User: The target is a response regulator transcription factor from Mucilaginibacter.

Target sequence: MGKHIVLIEDEADILDSTTLLLEHAGFRVSGFKAFTTLEEIVALQPDCFLLDENLPGISGHIMCILFKSKPPTKDIPVVLISANPAIKQMAAIGEADAYVGKPFEIRELIDVLTRVMV

Starting antibody Fv: VH: QVQLQQSGPRLVRPSQTLSLTCAISGDSSSTDYAFWSWIRQSPSRGLEWLGRTILQLPGADDYAVSVKSRITVNPDTSRNQFTLQLNSVTPEDTALYYCARILFIDEMPIQYFAYWGQGTLVTVSS VL: QSALTQPASVSGSPGQSITISCTGTSSDIGAYDFVSWYQQHPDKAPKVLLYEVSKRPSGVSSRFSGSKSGNTASLTISGLQAEDQADYHCSSKASGGQQVFGGGTKLTVL

Predicted starting complex, target first:
């Protein structure tokens, strides 16, 4: 496969375990605990963003709005993950390509990521 | 309780720029990722959404396709206000202009215009 | 030319029920459950009656109800009263970060 996922997740245990499991599934993963700069993220040439909804300083669906507004990132798929029961509404507002509820099984996440990157 | 107060001219000449300001007061609206919008109303077109900004994230603005080439919404978090600039106006831009805010309840992204300014009737005429 | 289609006017007698339609597309009403309805009396700003198709904010009478099917949303006003005479506007989220309104419906209470 070789698709590149940029994963932003502030909980270290979730970040580390998700990274490991996605790498075993054949993805490349660049993990961050918080949003850096758009320029640094664009330089990674991601094939998909995987964003936690609860991030320091900015919510994932608002960050999705930013990505969909900017030419370098507007066509890159975005998947939101959250334990919040309103995740469907948040994804709709951000126009994210998909969402996954926490807790999730890794197979569910892989299926979603594969689907949005086709 | 959010309150919106509008200011700006009531008469603009064709080809000039229409500029309106909406001042925000009330609870912590300047720290919210709420959507702050401009909407206009005319007898021929009814209500027409023009665009929005997010005060804490100005790069994520969206504009209606019909005015996208002529419009800018400028946030000013230091003054807790936002402005509308509509360039190259014609008599078809004559309307009652409102600023408005989509209600935001913590962790519940609600999508209706709960708070409206008082309205500013702008006439575009020579 | 509004993105959502409403009848230009409707009328009813006190005590009757009336329904106002709002027709959009698969990119707005058909795609999202973010339909709102606004009442507007003369010289006043619009005031929300319903959001998320059928939910009422606090203080809005249960005489106002809403529904949608496919690309069409509906506002129903039961037990018409004289103060219901106003303009009514529908609104929806649309794809591409857009918000859209209907052209408005003038309700006359006979």
């Amino acid at each position: 496969m070789g698709k590149h996922i940029v994963l932003i997740e502030d909980e270290a245990d979730i970040l580390d375990s998700t990274t490991l499991l996605l790498e075993h599934a054949g993805f490349r993963v660049s993990g961050f605990k918080a949003f850096t700069t758009l320029e640094e993220i664009v330089a990674l040439q991601p094939d998909c963003f995987l964003l936690d909804e609860n991030l320091p300083g900015i919510s994932g669906h608002i960050m999705c709005i930013l990505f969909k507004s900017k030419p370098p990132t507007k066509d890159i798929p975005v998947v939101l993950i959250s334990a919040n029961p309103a995740i469907k509404q948040m994804a709709a507002i951000g126009e994210a390509d998909a969402y996954v509820g926490k807790p999730f099984e890794i197979r569910e996440l892989i299926d979603v990521l594969t689907r949005v990157m086709v | 309780q959010v309150q919106l107060q509008q200011s700006g001219p009531r008469l603009v000449r064709p080809s000039q720029t229409l500029s309106l300001t909406c001042a925000i007061s009330g609870d912590s609206s300047s720290t919210d990722y709420a959507f702050w919008s401009w909407i206009r109303q005319s007898p021929s077109r009814g209500l027409e959404w023009l665009g929005r900004t997010i005060l804490q994230l100005p790069g994520a603005d969206d504009y209606a396709v019909s005015v996208k080439s002529r419009i800018t919404v400028n946030p000013d978090t230091s003054r807790n206000q936002f402005t509308l600039q509509l360039n190259s106006v014609t008599p078809e831009d004559t309307a009652l202009y409102y600023c408005a805010r989509i209600l935001f309840i913590d962790e519940m992204p609600i999508q209706y215009f709960a708070y409206w300014g008082q309205g500013t009737l702008v006439t575009v005429s020579s | 030319q509004s993105a959502l289609t409403q009848p230009a006017s409707v009328s009813g007698s006190p005590g009757q029920s009336i329904t106002i339609s709002c027709t959009g597309t698969s990119s707005d009403i058909g795609a999202y459950d973010f339909v709102s309805w606004y009442q507007q009396h003369p010289d006043k700003a619009p005031k929300v009656l319903l959001y998320e198709v059928s939910k009422r904010p606090s203080g809005v009478s249960s005489r106002f109800s809403g529904s949608k099917s496919g690309n069409t949303a509906s506002l129903t006003i039961s037990g018409l009263q004289a103060e219901d005479q106003a303009d009514y506007h529908c609104s929806s989220k649309a794809s591409g970060g857009q918000q859209v309104f209907g052209g408005g419906t003038k309700l006359t209470v006979l």

Model: All structures and outcomes here are computed predictions rather than measurements, so real binding may differ.

User: Numbering sequentially along each chain, what does P109V in the heavy chain (HC) do?

Model: It is predicted to destabilize the complex. HC Pro109, in CDR-H3, rests against target Gln89, Met90 and Ile93, whereas valine reaches only Ile93. The starting design remains the baseline.

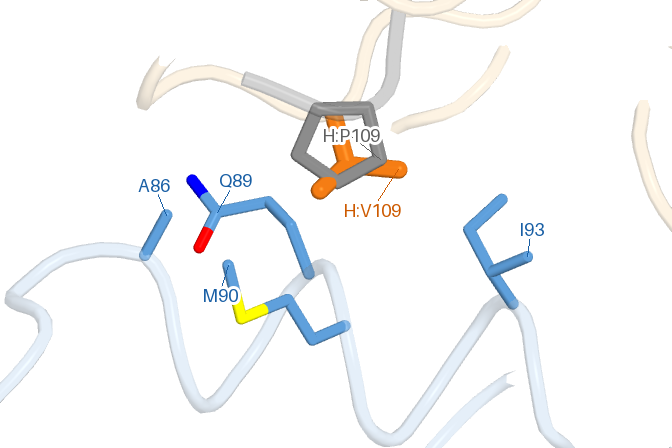
HC P109V is shown with target Ala86, Gln89, Met90 and Ile93, with the old side chain gray, the new one orange and the target blue. Each close-up shows one of several predicted models, with close polar atoms joined by dashes; the text follows the consensus of the predictions, so the two can differ.

User: What about HC Q111F?

Model: This swap is predicted to be beneficial and joins the baseline. In CDR-H3, the phenylalanine only grazes target Ile93, where glutamine packed, so the benefit may be indirect. HC Ala60 gains contact with target Leu66, while HC Asp62 and Glu107 hydrogen-bond to target Ser69 and Ser59, respectively. Some packing against target Ile58 and Ile65 is lost.

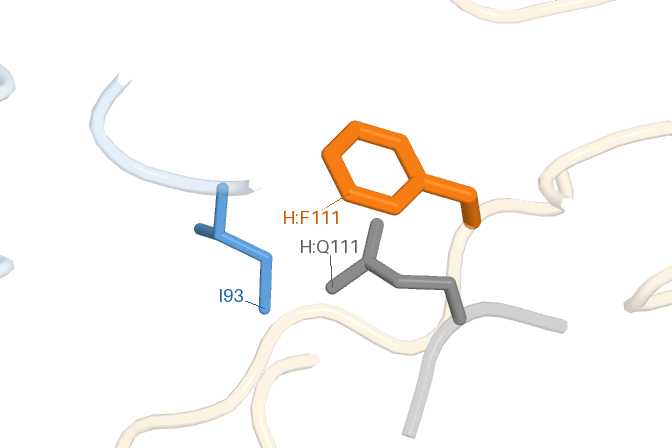
HC Q111F is shown with target Ile93.

User: And Y32H with F34N in the light chain (LC)?

Model: Together they are predicted to be strongly deleterious. In CDR-L1, LC Tyr32 brushes target Ala92 and Glu95, and LC Phe34 lies against target Ile93. The variant cannot be placed reliably. Losing hydrophobic cover for Ile93 may matter, but neither swap is isolated.

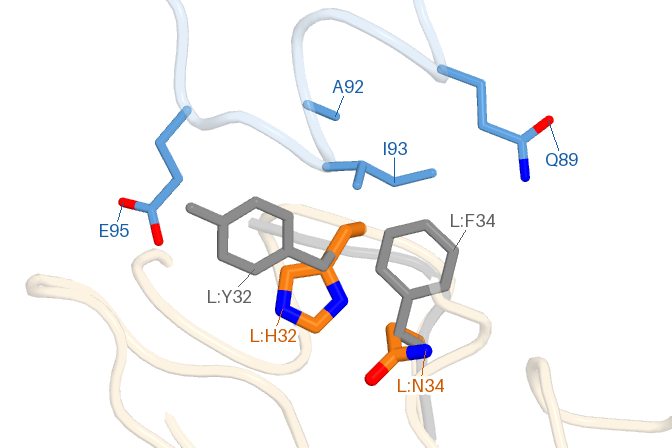
LC Y32H and F34N are overlaid on the baseline pose near target Gln89, Ala92, Ile93 and Glu95.

User: How does HC A60F fare?

Model: It is predicted to destabilize the complex greatly. HC Ala60, in CDR-H2, sits against target Leu66, and with phenylalanine no dependable binding arrangement emerges. A ring may be too large for a space that suits a methyl group.

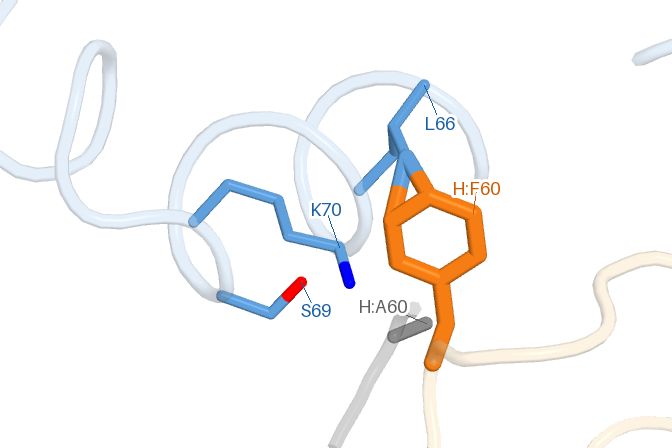
HC A60F is shown with target Leu66, Ser69 and Lys70.

User: What happens with HC E107L?

Model: The predicted effect is strongly deleterious. HC Glu107, in CDR-H3, hydrogen-bonds to target Ser59 and, through its backbone, to target His61. Leucine keeps the backbone bond and touches target Ile62, while HC Phe111 settles onto target Ile93. That packing apparently cannot replace the side-chain bond on this baseline.

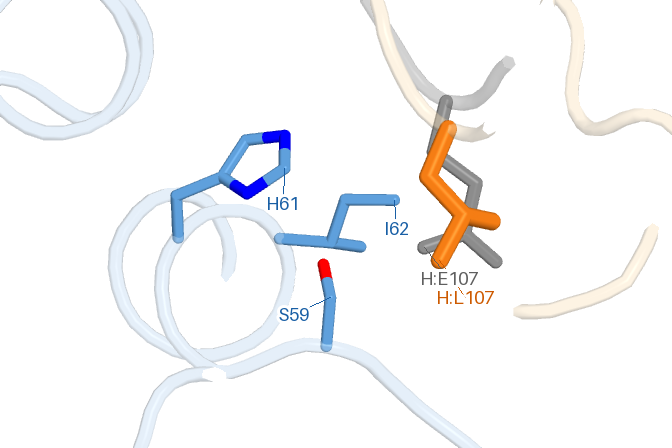
HC E107L is shown with target Ser59, His61 and Ile62.

User: What about HC R52E with HC L57F?

Model: This step is predicted to destabilize the complex severely. In CDR-H2, HC Arg52 skims target Ile65 and Ser69, and HC Leu57 nestles against target Ile58 and Leu66. The variant has no reliable placement, and either the charge reversal or the added bulk could be responsible.

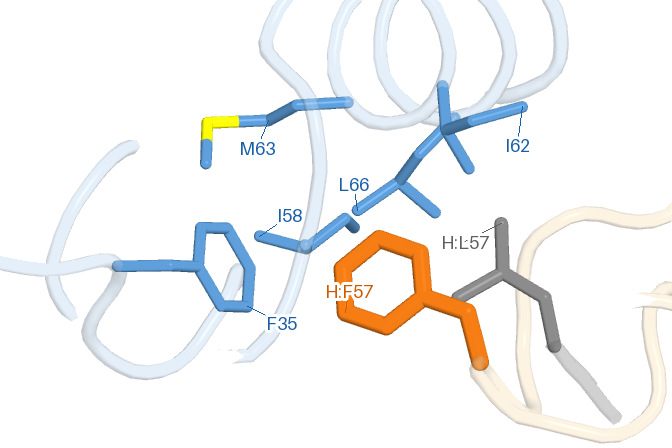
HC L57F is shown with target Phe35, Ile58, Ile62, Met63 and Leu66.

User: And HC F104L with HC I105Q?

Model: The pair is predicted to stabilize the complex, and both CDR-H3 swaps carry forward. HC Leu104 keeps phenylalanine's contact with target Ile62 and adds a backbone hydrogen bond to target His61. HC Gln105 also reaches Ile62, whereas isoleucine had no steady partner.

Elsewhere, packing on target Ile58 and Ile65 returns and HC Pro58 gains a backbone bond to target Lys70, while the contacts gained with Q111F disappear. The loop may fit the helix better, though neither swap can be credited alone.

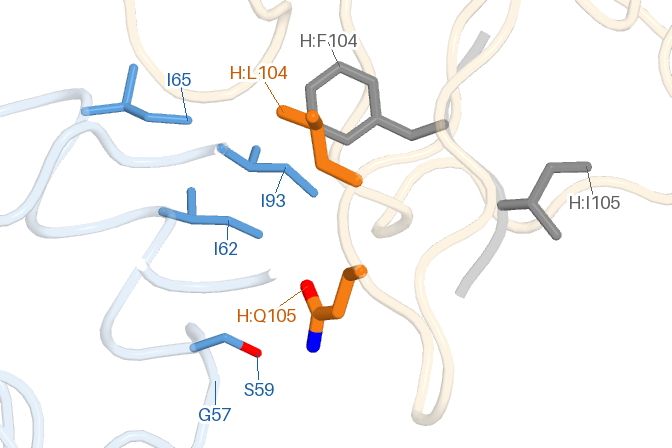
HC F104L and I105Q are shown with target Gly57, Ser59, Ile62, Ile65 and Ile93.

User: What does HC P109I do?

Model: It is predicted to be neutral, so proline stays. Isoleucine covers target Met90 and Ile93 as proline does. Backbone bonds from HC Pro58 to target Lys70 and from HC Glu107 to target Asn84 vanish without evident cost.

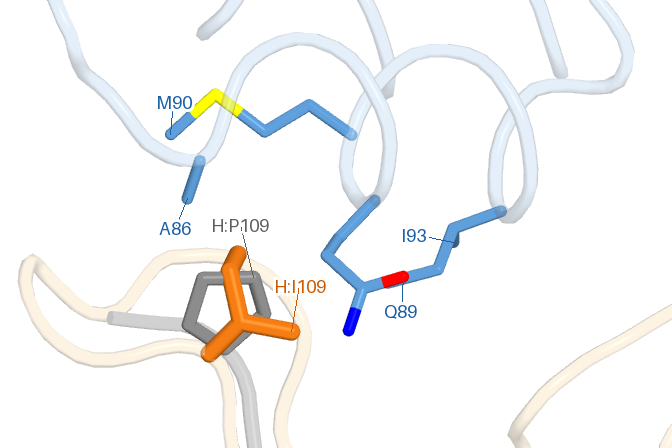
HC P109I is shown with target Ala86, Gln89, Met90 and Ile93.

User: How about HC L104I with HC E107V?

Model: The prediction is neutral, and the baseline stands. HC Ile104 retains the contacts with target His61 and Ile62 and adds Ile93. HC Glu107 now bonds to target Asn84 through its backbone, which valine can also do. With no side-chain bond left to lose, glutamate may be more replaceable than before.

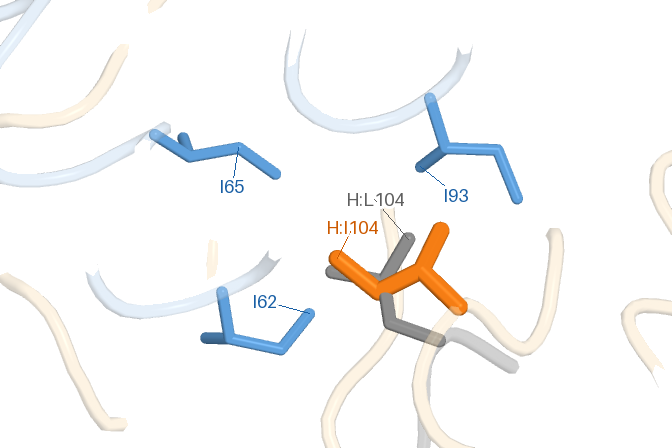
HC L104I is shown with target Ile62, Ile65 and Ile93.

User: And HC P109E?

Model: Predicted stability is about unchanged, and the swap is not kept. Glutamate gives up proline's packing on target Met90 and Ile93 and finds no steady partner. HC Gln105 also loses target Ile62, and HC Glu107 loses target Asn84. The contacts do not explain why this is tolerated.

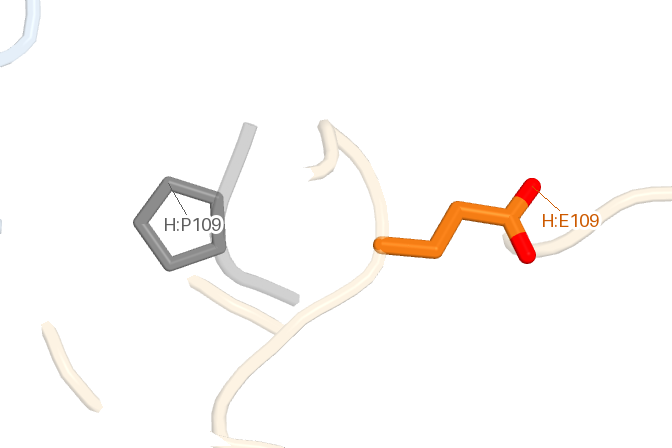
HC P109E is shown with the old binder overlaid on the new pose and no target residue close enough to draw.

User: What about LC G97I?

Model: It is predicted to be beneficial and enters the baseline. LC Gly97, in CDR-L3, offers only a backbone hydrogen bond to target Glu95. Isoleucine keeps it and packs against target Ile65, Gly94 and Glu95, plausibly filling empty space.

HC Ala60 regains target Leu66, HC Pro109 reaches target Gln89, and LC Tyr32 hydrogen-bonds to target Glu95. HC Pro58 loses its bond to target Lys70, and LC Lys93 stops packing against Glu95 but still forms a salt bridge with it.

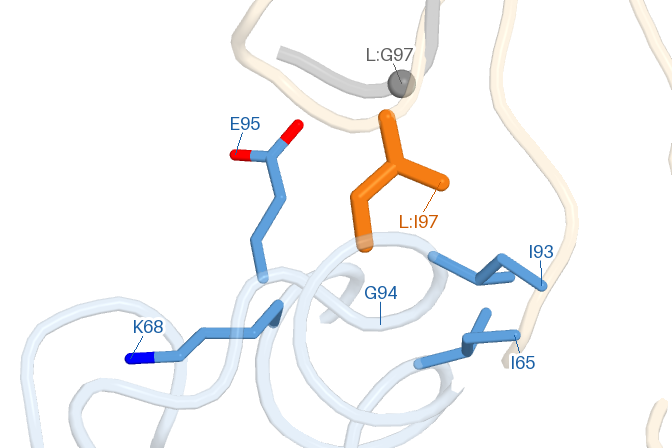
LC G97I is shown with target Ile65, Lys68, Ile93, Gly94 and Glu95.

User: How do HC I54F and LC S95Y fare together?

Model: They are predicted to be highly deleterious. HC Ile54 lightly touches target Ile62 and Ile65, and LC Ser95 grazes target Glu95. The variant's placement is uncertain. Either ring might crowd the interface, since light contact need not mean spare room.

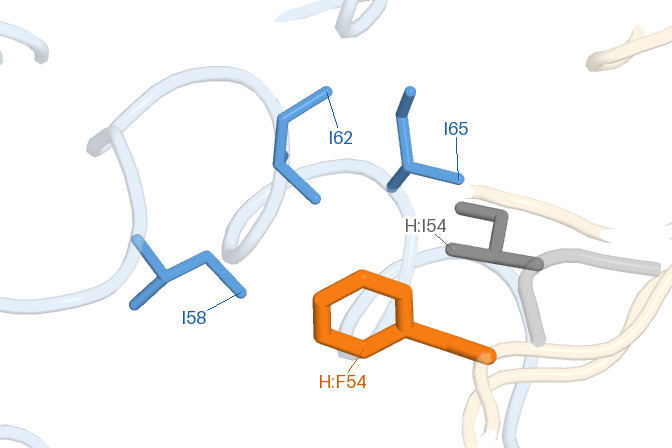
HC I54F is shown with target Ile58, Ile62 and Ile65.

User: And HC L57V?

Model: A large destabilization is predicted. HC Leu57 leans on target Ile58, and the valine variant finds no trustworthy fit. Valine is also hydrophobic but is shorter and branches nearer the backbone, suggesting that reach and shape matter here.

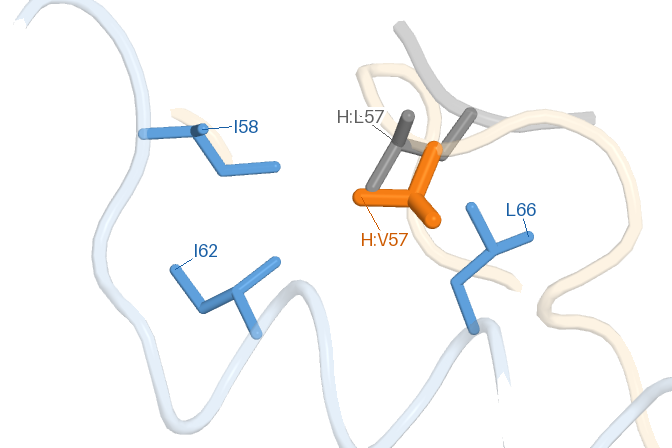
HC L57V is overlaid on the baseline pose near target Ile58, Ile62 and Leu66.

User: What does LC F34V do?

Model: It is predicted to be strongly deleterious. LC Phe34 spans target Gln89, Ala92 and Ile93, while valine scarcely reaches Gln89. LC Lys93 regains packing on target Glu95, but LC Tyr32 loses its bond there, HC Ala60 leaves target Leu66, and LC Ile97 leaves target Gly94. The broad ring seems important, consistent with the step containing F34N.

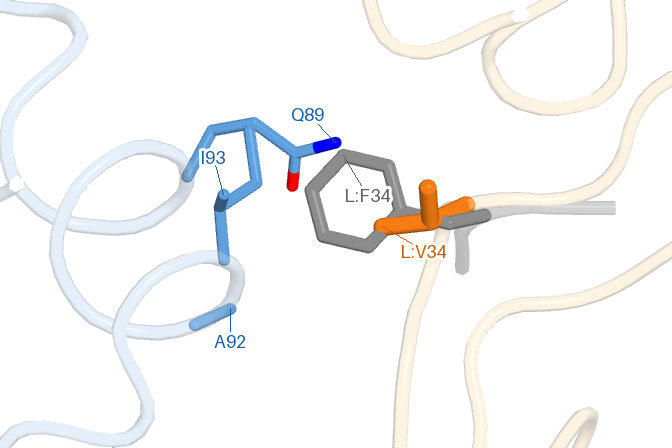
LC F34V is shown with target Gln89, Ala92 and Ile93.

User: What about HC P109L?

Model: This swap is predicted to destabilize the complex sharply. Proline now touches target Ala86, Gln89 and Ile93, whereas leucine meets Ile62 and Ile93. HC Glu107 loses target Asn84, and LC Ile97 loses target Gly94. Since isoleucine and glutamate are tolerated on an earlier baseline, neither size nor polarity alone explains this position.

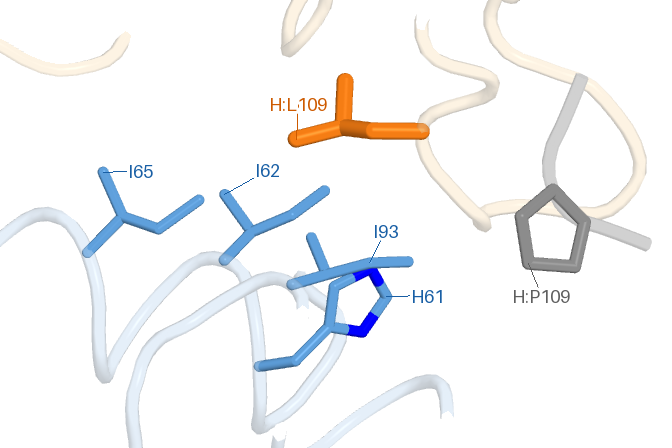
HC P109L is shown near target His61, Ile62, Ile65 and Ile93, with the old binder overlaid on the new pose.

User: And HC G59D?

Model: It is predicted to be neutral, so glycine remains. HC Gly59, in CDR-H2, skims target Leu66, Ser69 and Lys70. Aspartate rests against Lys70 without a salt bridge, and LC Ile97 loses target Gly94, perhaps offsetting any gain.

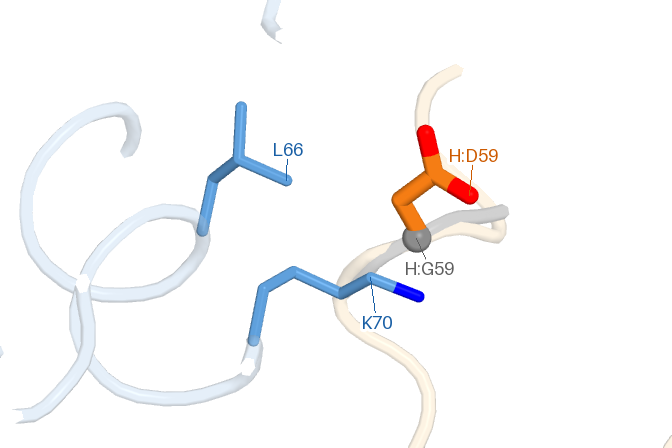
HC G59D is shown with target Leu66 and Lys70.

User: How does HC A34T fare?

Model: It is predicted to be severely deleterious. Neither residue at this CDR-H1 position steadily touches the target, yet HC Leu104 loses target Ile62 and LC Ile97 loses target Gly94. The larger, branched threonine may displace neighbouring loops.

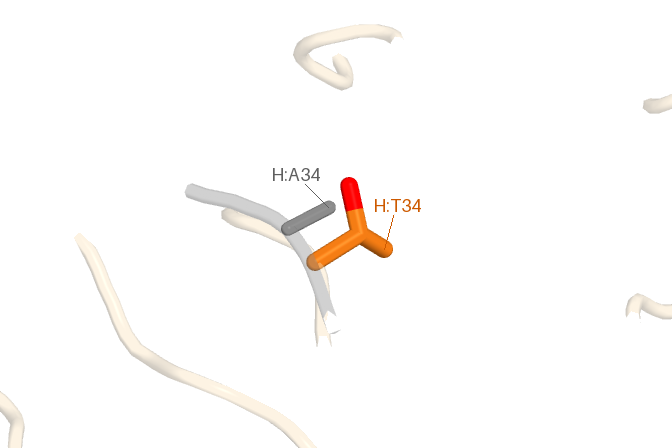
HC A34T is shown with no target residue close enough to draw.

User: Which design is best overall, and what does this target want?

Model: The best carries HC Q111F, F104L and I105Q with LC G97I, and is predicted to form a far more stable complex than the start.

Its sequence: VH: QVQLQQSGPRLVRPSQTLSLTCAISGDSSSTDYAFWSWIRQSPSRGLEWLGRTILQLPGADDYAVSVKSRITVNPDTSRNQFTLQLNSVTPEDTALYYCARILLQDEMPIFYFAYWGQGTLVTVSS VL: QSALTQPASVSGSPGQSITISCTGTSSDIGAYDFVSWYQQHPDKAPKVLLYEVSKRPSGVSSRFSGSKSGNTASLTISGLQAEDQADYHCSSKASGIQQVFGGGTKLTVL

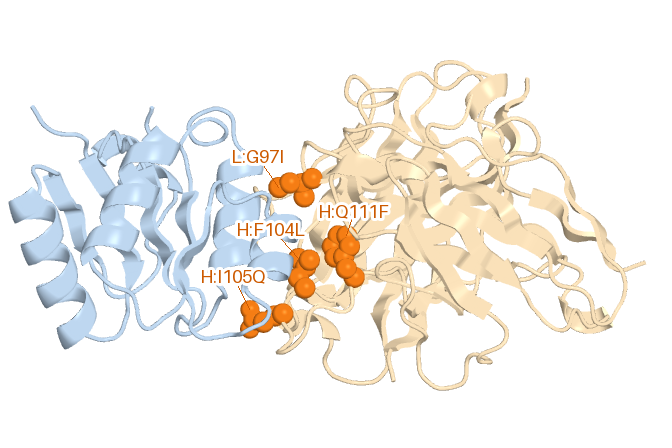
The whole complex shows the target in pale blue, the binder in pale orange and the side chains that differ from the start as orange spheres.

The predictions favor closely fitted, largely hydrophobic cover for two target patches. Around target Ile58, Ile62, Ile65 and Leu66, this comes from aromatic HC Tyr33 and Phe35, aliphatic HC Leu57 and Leu104, small HC Ala60, and HC Gln105. Around target Gln89, Ala92 and Ile93, it comes from the rings of LC Phe34, HC Pro109 and HC Phe111. An aliphatic LC Ile97 bridges the patches.

Polar partners complete the modelled interface. Target Glu95 takes a positive charge from LC Lys93, a hydrogen bond from LC Tyr32 and backbone bonds from LC Gly96 and Ile97, while the CDR-H3 backbone bonds to target His61 and Asn84.

The predictions disfavor shortening HC Leu57 or LC Phe34, enlarging HC Ala34 or Ala60, putting valine or leucine in place of HC Pro109, and making HC Glu107 hydrophobic while its side chain holds a hydrogen bond. Every step that adds a ring to CDR-H2, alone or with another swap, is predicted to be strongly deleterious.